Client: The target is the thioredoxin domain of rice protein disulfide isomerase-like 1-5.

Target sequence: LLEGTLPPYFRSEPVPEEKGPIEKVVGRTFDSSVLESPQNVFLEVHAPWCVDCEAISKNVEKLAKHFNDLGQTNLKFARIDASVNEHPKLQINNYPTLLLYPAQDKSNPIKLSKKSNLKDMAKFVKEKLQ

Starting nanobody, numbered sequentially along the chain: QVQLQESGGGLVQAGGSLRLSCAAAGRTDNIEYMGWFRQAPGKEREFVGTMRRSDGATYYADSVKGRFIISRDNAKNTVYLQMNSLKPEDTAVYYCAAVVKNPVTGKLTQYWGQGTQVTVSS

The predicted pose of the binder on its target:
Amino acid sequence: LLEGTLPPYFRSEPVPEEKGPIEKVVGRTFDSSVLESPQNVFLEVHAPWCVDCEAISKNVEKLAKHFNDLGQTNLKFARIDASVNEHPKLQINNYPTLLLYPAQDKSNPIKLSKKSNLKDMAKFVKEKLQ
Amino acid sequence: QVQLQESGGGLVQAGGSLRLSCAAAGRTDNIEYMGWFRQAPGKEREFVGTMRRSDGATYYADSVKGRFIISRDNAKNTVYLQMNSLKPEDTAVYYCAAVVKNPVTGKLTQYWGQGTQVTVSS
């Protein structure tokens, strides 16, 4: 390989093939799946050392099911493991972090409180949908 | 089963340094991360920093970045926390934590030590 002629390398997991109600985002797909997506994106940022992540992930799954059952097509739920996936526009070091990327403004994601109950979080997300 | 034992806590003046150690014993083969959390009186336990076992990569909370350094021994079953430029707000019980991955199910389990007190006097 030609060192010095390559752009800086950012760590990424392989692009996943599995599909589910919550998309697994990796470093290589962060641009296309989050920043360039025409949808609003609800992103959970997690890491293996995260104490609260299992419980929060279960709540995010319930939230994803709720909006999917409502037929909401302008909202995507995603998660990324920040310990093995890097991106220059994802500078998060506290986990879990919940972000809502508005379809109309991906440069200004909204940080959601992980302490909000599921009902209040659903209401907040619904108010922000475009 | 993983057992974690912290040592090295104590009293130190502001601006000083202290080094904590954490030794892992038991079934250590599947440890993926070893690191540190802390809990100040009346506050929730908070992340300090961790090291990935496979490649030695380190991650730190913003409040300690540049002042605290995680390292490990050659056998990779002991991690250290070098704490420099200590401030009174660093006063807390420091807990060692290990993330262990079940090789069959992939489930992650976090094991905790009993903690060691660090007190930074002004």

Consultant: The structures and outcomes discussed here are computed predictions, plausible but not verified by measurement.

Client: What happens when the binder takes Y33V, R52G and L108T?

Consultant: It ranks far lower than the start. Originally, Y33 in CDR1 rests against target P48 and W49 and hydrogen-bonds to target S83. R52 in CDR2 bonds to the S83 backbone, and L108 in CDR3 touches P48. All three replacements are smaller, and the variant has no reliable placement on the target. Lost packing is a plausible cause, though no single substitution can be blamed.

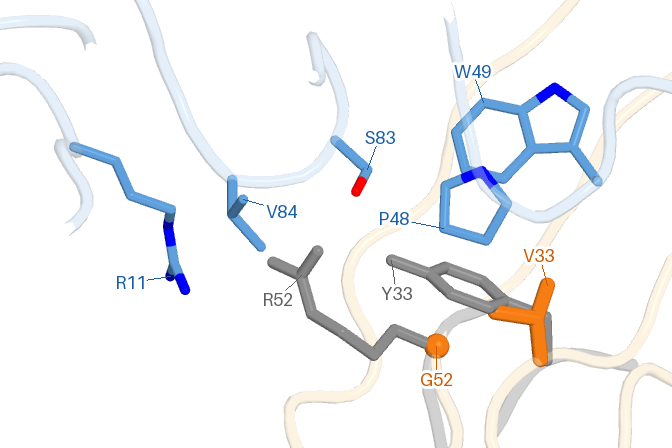
Binder Y33V and R52G are overlaid near target R11, P48, W49 and S83, with old side chains gray, new ones orange and target residues blue. Here and below, any dashes link polar atoms that lie close in one sampled model; the discussion ignores those that don't recur across predictions.

Client: How about Y33I, R52H and Y59R?

Consultant: The predicted effect is strongly negative, so the start remains the incumbent, the best design so far. Its Y59, in CDR2, lies against target W49 and S83 and hydrogen-bonds to the S83 backbone. This step removes both tyrosine rings from W49 and alters every bonding partner of S83, which may be why no convincing complex emerges.

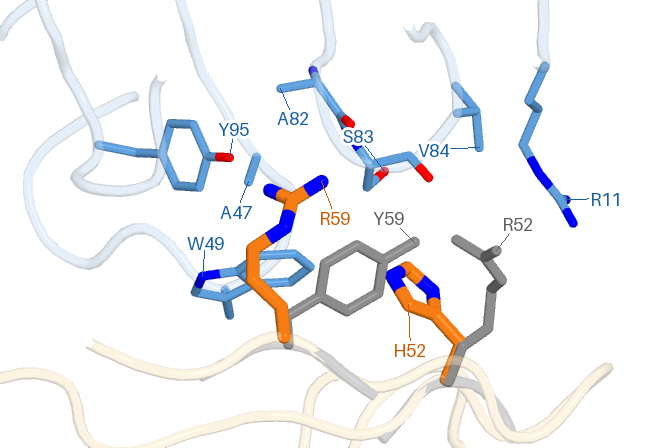
Binder Y59R and R52H are overlaid near target R11, W49, S83 and Y95.

Client: And Y33L alone?

Consultant: That is computed to be highly unfavorable. Leucine is hydrophobic, but it lacks the flat ring that meets target P48 and W49 and the hydroxyl that reaches S83. Proline and tryptophan both pack well against aromatic faces, and the binder's uncertain position without this tyrosine suggests that hydrophobicity alone is insufficient.

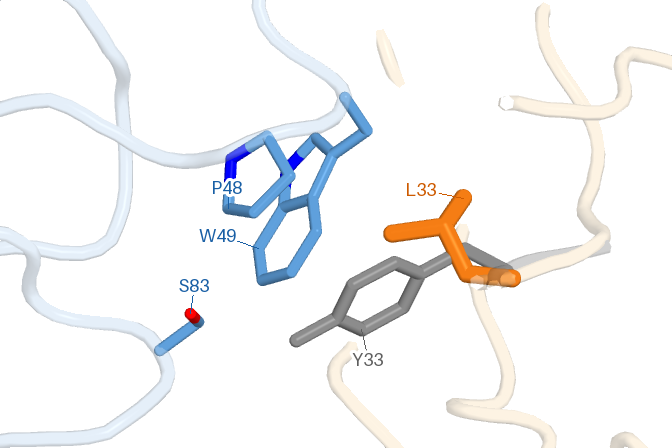
Binder Y33L is overlaid beside target P48, W49 and S83.

Client: What does R52D do?

Consultant: The variant is expected to be a much weaker binder. R52 sits near the like charge of target R11, so an acid might seem a better match. But aspartate is much shorter, and its side chain cannot donate arginine's hydrogen bond to the target's S83 backbone. No dependable pose remains, suggesting that reach and bonding outweigh the repulsion here.

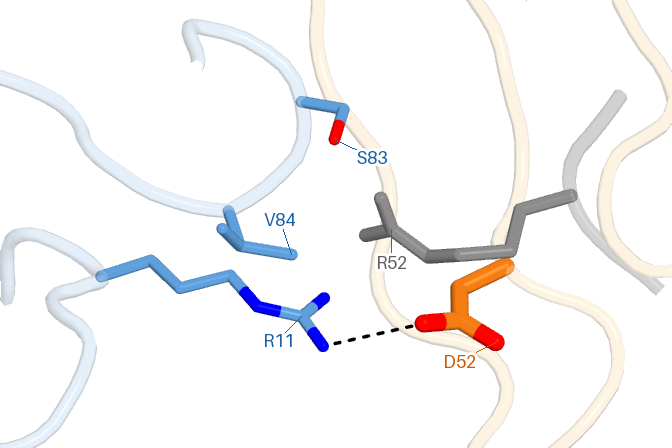
Binder R52D appears with target R11, S83 and V84.

Client: What comes of D55Q, L108W and Q110W?

Consultant: They rank far lower. In the incumbent, D55 in CDR2 only grazes target R11, L108 touches target P48, and Q110 in CDR3 hydrogen-bonds to the backbone of target W49. Two tryptophans may crowd that edge while sacrificing the glutamine's bond, but the new contacts are too uncertain to tell.

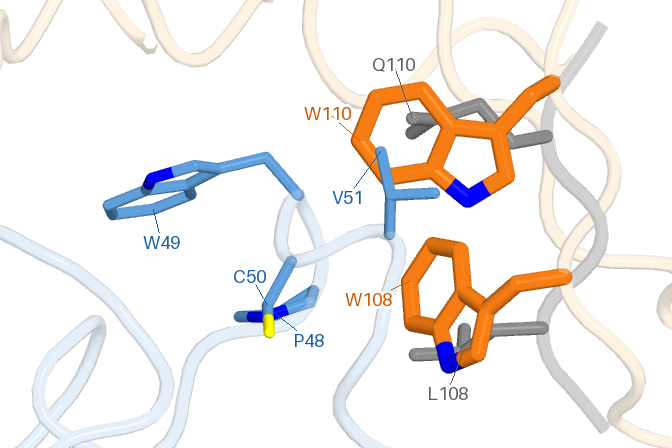
Binder Q110W and L108W appear with target P48, W49, C50 and V51.

Client: Suppose the step is T50W, D55W and Y59F.

Consultant: The result is far inferior by the score, with no settled binding geometry. The binder's small T50, in CDR2, already touches target W49, so a tryptophan may not fit there. Y59F also deletes the hydroxyl available to the target's S83 backbone, and D55W adds bulk at the rim. Their separate effects are unknown.

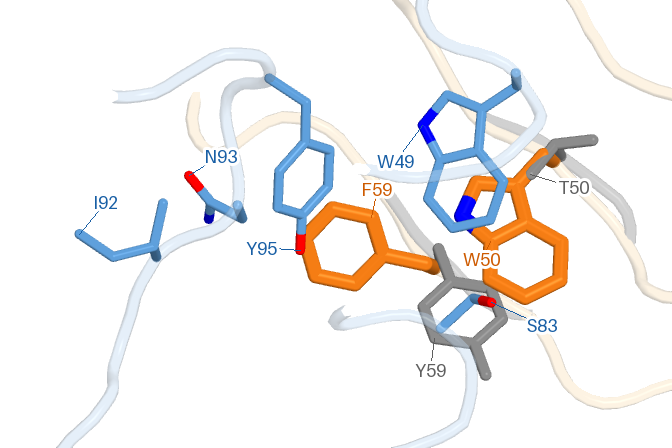
Binder Y59F and T50W are overlaid near target W49, S83, N93 and Y95.

Client: What about Y33N, R52K and D55N?

Consultant: This combination is computed to be very unfavorable. Lysine keeps the charge of R52 but may not reproduce its bond to target S83, while D55N neutralizes a marginal neighbor of target R11. Y33N takes the ring away from target P48 and W49, which could be enough to explain why the binder finds no clear seat.

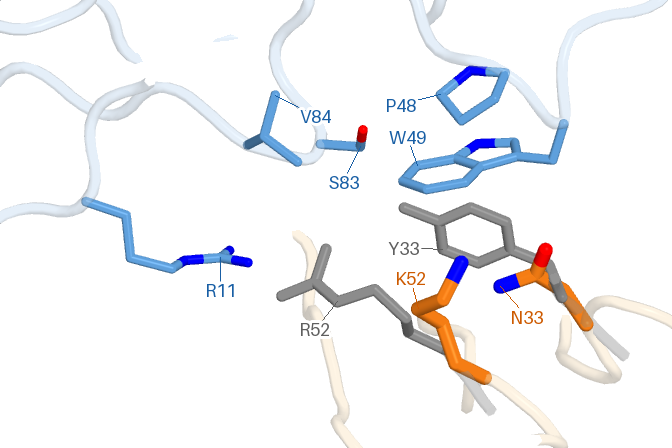
Binder Y33N and R52K appear with target R11, P48, W49 and S83.

Client: And T50A, D55P and Y59K?

Consultant: They rank about level with the start, which stays the incumbent. The binder adopts a different pose. A50 still touches target W49, and P55 has no lasting contact. K59 trades the tyrosine's contacts with target S83 for hydrogen bonds to the backbone of target P48 and C50, and lies along P48 and W49. The gains may simply offset the losses.

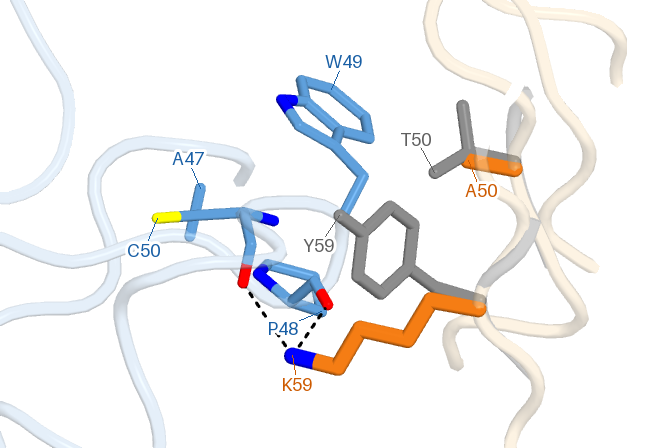
Binder Y59K and T50A are overlaid near target A47, P48, W49 and C50.

Client: How does Y33R fare?

Consultant: It ranks much lower, and its placement is unreliable. Arginine is large and can donate hydrogen bonds, yet it apparently cannot replace tyrosine against target P48 and W49. Together with Y33L, this points to a preference for an aromatic ring.

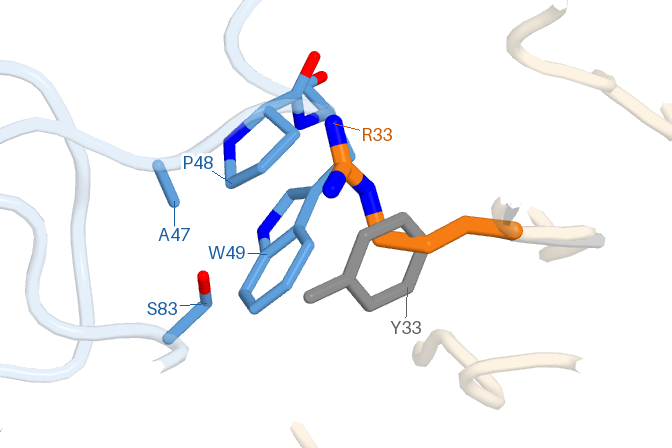
Binder Y33R is overlaid beside target A47, P48, W49 and S83.

Client: What is the effect of D55K?

Consultant: The predicted effect is positive, and this variant becomes the incumbent. The aspartate only brushed target R11, and the lysine has no persistent partner, but the pose shifts. In the binder's framework, F47 gains a hydrogen bond from its backbone to target N94 and packing against target Y95, while A61 meets target N93. Binder Y33 and Y59 lose their hydrogen bonds to target S83, and binder D62 loses its bond to N93. The benefit seems indirect, since the lysine's own contacts do not explain it.

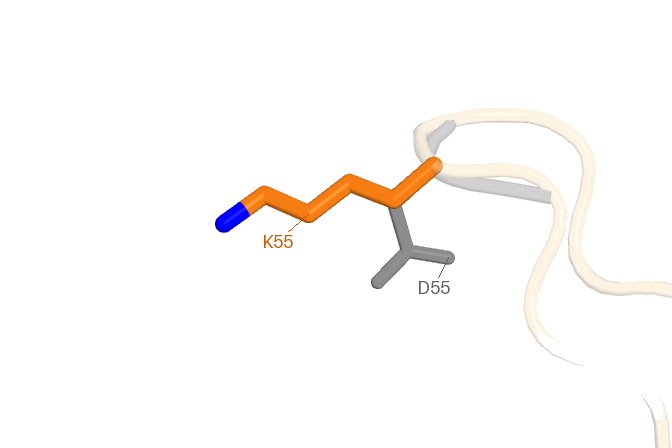
Binder D55K is shown in overlay, with no target residue near enough to draw.

Client: From there, what do Y33M, V99F and Q110I give?

Consultant: A much weaker binder is expected. In the shifted incumbent, V99 and Q110 of CDR3 both lean on target V51, and Y33 still covers target P48 and W49. Methionine removes that ring, while phenylalanine and branched isoleucine may fit poorly around V51. Without a trustworthy pose, these remain inferences.

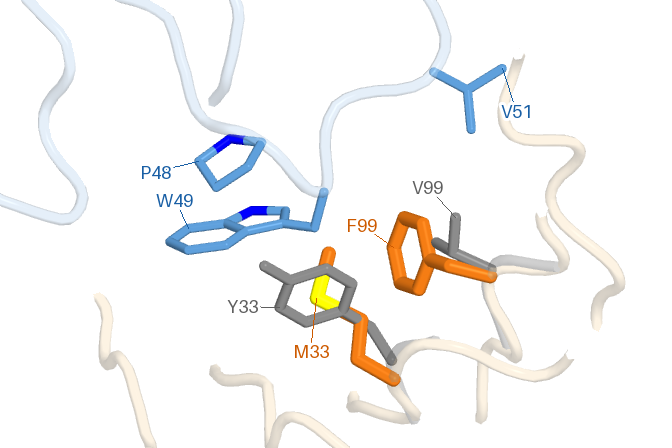
Binder Y33M and V99F are overlaid near target P48, W49 and V51.

Client: How about Y33F, N102D and L108K?

Consultant: This design ranks higher, and all three substitutions join D55K in the incumbent. F33 preserves the packing against target P48 and W49, and the hydroxyl it drops had already lost its bond to S83. K108 touches target V51 as the leucine did, and adds a hydrogen bond to the P48 backbone, a pairing suited to lysine's greasy stem and polar tip. Position 102 in CDR3 has no stable contact before or after. Elsewhere, binder K65 gains a salt bridge to target E86. The credit belongs to the set.

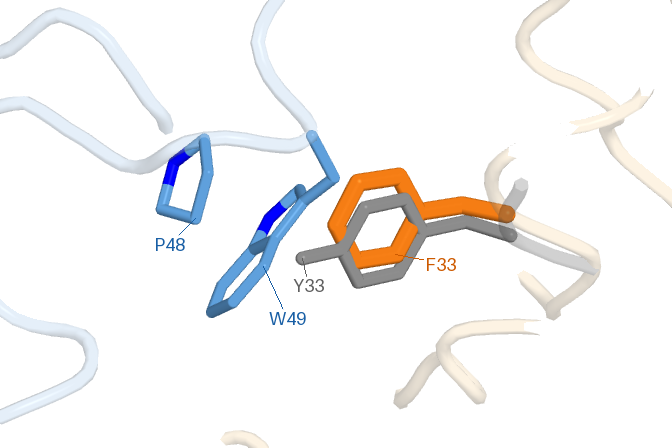
Binder Y33F appears with target P48 and W49.

Client: What follows from T50S, Y59I and V99E?

Consultant: The step is computed to be strongly unfavorable and leaves no well-defined complex. All three original residues touch target W49, with Y59 also meeting S83 and V99 meeting V51. Serine and isoleucine offer less packing surface, and glutamate brings a charge to a nonpolar patch, so any of them could contribute.

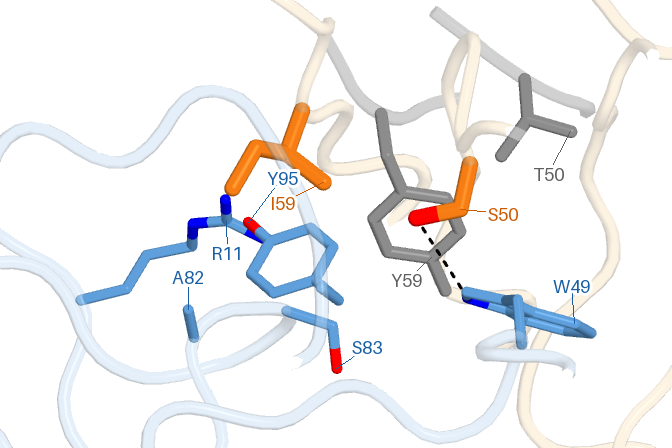
Binder Y59I and T50S appear with target R11, W49, S83 and Y95.

Client: And F33Y, T50R and Y59F?

Consultant: They are far inferior by the score, and the binder's orientation becomes uncertain. Tyrosine at 33 served in earlier incumbents, and F59 keeps a ring to offer target W49 and S83. Suspicion therefore falls on T50R, a long, charged replacement for a compact neighbor of W49, although this step does not isolate it.

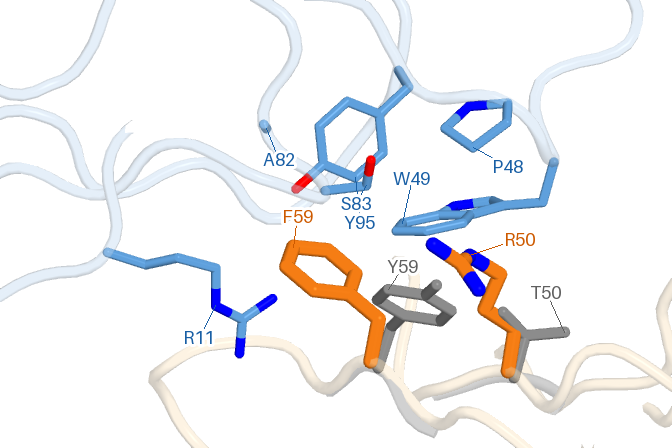
Binder Y59F and T50R are overlaid near target P48, W49, S83 and Y95.

Client: What if F33Y comes with R52F and Y59L?

Consultant: The predicted effect is sharply negative. In the incumbent, R52 only skims target P48, so its contacts explain little. A rigid ring there may be awkward, or leucine may cover target W49 and S83 less well than Y59. Tyrosine at 33 keeps a ring for P48 and W49, but there is no credible pose to inspect.

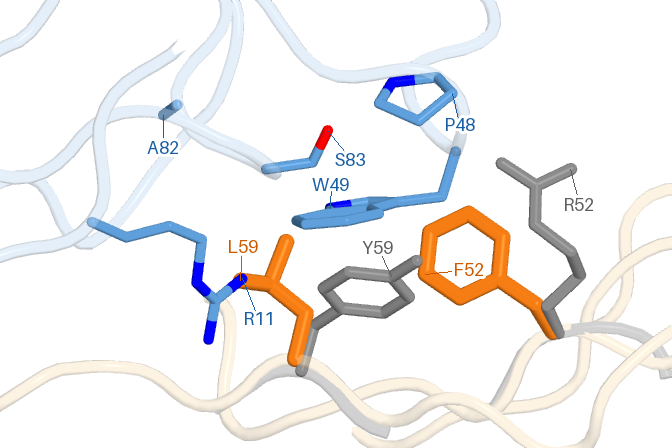
Binder Y59L and R52F are overlaid near target R11, P48, W49 and S83.

Client: How do T50R and K108R compare with the incumbent?

Consultant: They rank far below it, with no dependable docking. K108R keeps the charge, but its broader tip may disturb the lysine's fit at target P48 and V51. T50R again puts bulk beside target W49. Every variant with a large residue at 50 has fared badly, though always alongside other substitutions.

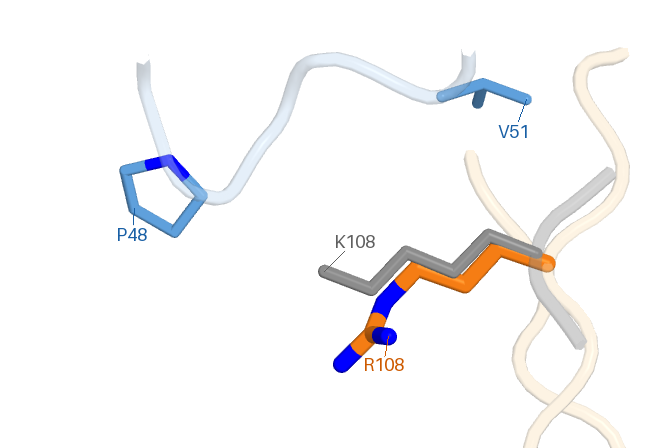
Binder K108R is overlaid beside target P48 and V51.

Client: What does Y59P do?

Consultant: It is expected to make a weaker binder. Proline still touches target W49 but gives up the tyrosine's contact with target S83. That loss, or proline's constraint on the CDR2 backbone, could account for the drop, and the incumbent stands.

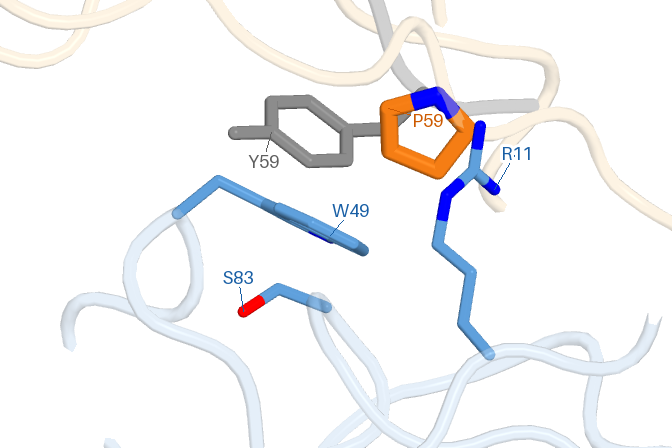
Binder Y59P appears with target R11, W49 and S83.

Client: And E32D with Y59N?

Consultant: The pair is superior by the score and is carried forward. N59 keeps the tyrosine's contacts with target W49 and S83 and restores a hydrogen bond to the S83 backbone, perhaps because a short amide suits the shifted pose. Position 32 in CDR1 has no consistent contact with either acid in place. Y59N is thus the likelier contributor, but the two are not separated.

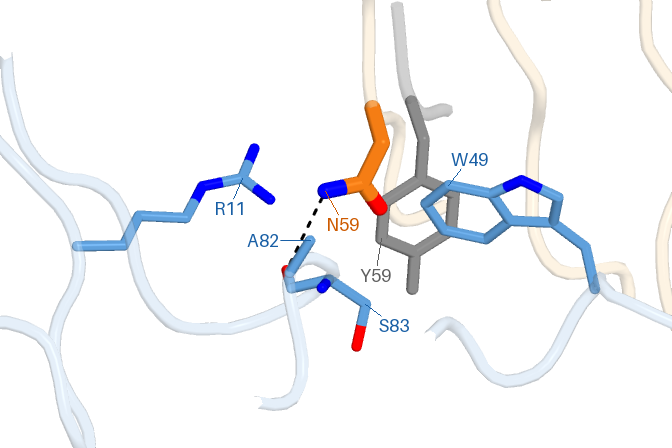
Binder Y59N appears with target R11, W49, A82 and S83.

Client: Which design is best overall?

Consultant: The one carrying E32D, Y33F, D55K, Y59N, N102D and L108K. It ranks far higher than the start, and its interface is predicted with confidence.

Final sequence: QVQLQESGGGLVQAGGSLRLSCAAAGRTDNIDFMGWFRQAPGKEREFVGTMRRSKGATNYADSVKGRFIISRDNAKNTVYLQMNSLKPEDTAVYYCAAVVKDPVTGKKTQYWGQGTQVTVSS

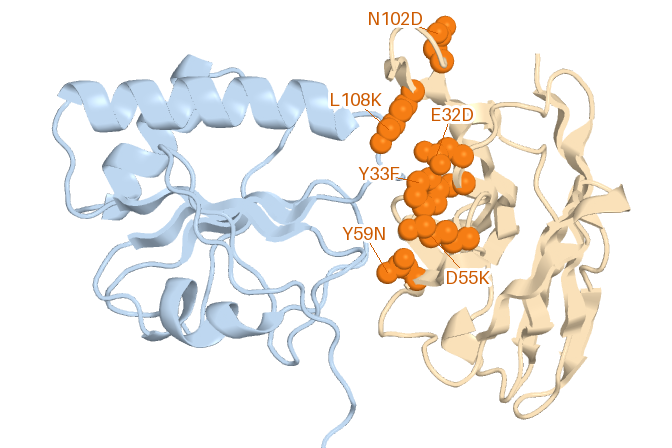
The whole final complex shows the target in pale blue and the binder in pale orange, with side chains that differ from the start as orange spheres.

Client: What does this target want from a binder?

Consultant: The predictions favor close packing around the target loop bearing P48, W49 and V51. Binder F33, F47, T50, N59 and V99 surround W49, with F33 also covering P48, while binder V99 and Q110 meet V51. The preferred pattern is an aromatic ring at 33, a small residue at 50 and a compact nonpolar one at 99. It also includes donors that reach the target's backbone, N59 to S83 and K108 to P48, though both arrive with other substitutions.

The modelled interface extends beyond that loop. Binder F47 rests on target Y95 and bonds through its backbone to N93 and N94. The backbone of binder T58 bonds to target R11, binder D62 touches target Q91, and binder K65 pairs with target E86. Lysine is favored over aspartate at binder position 55 despite having no steady partner.

In the binder, the predictions disfavor leucine or arginine at 33, aspartate at 52 and proline at 59, each seen alone. On the less direct evidence of combined substitutions, they also discourage other nonaromatic residues at 33, bulk at 50, bulk or charge at 99, and tryptophans at 108 and 110.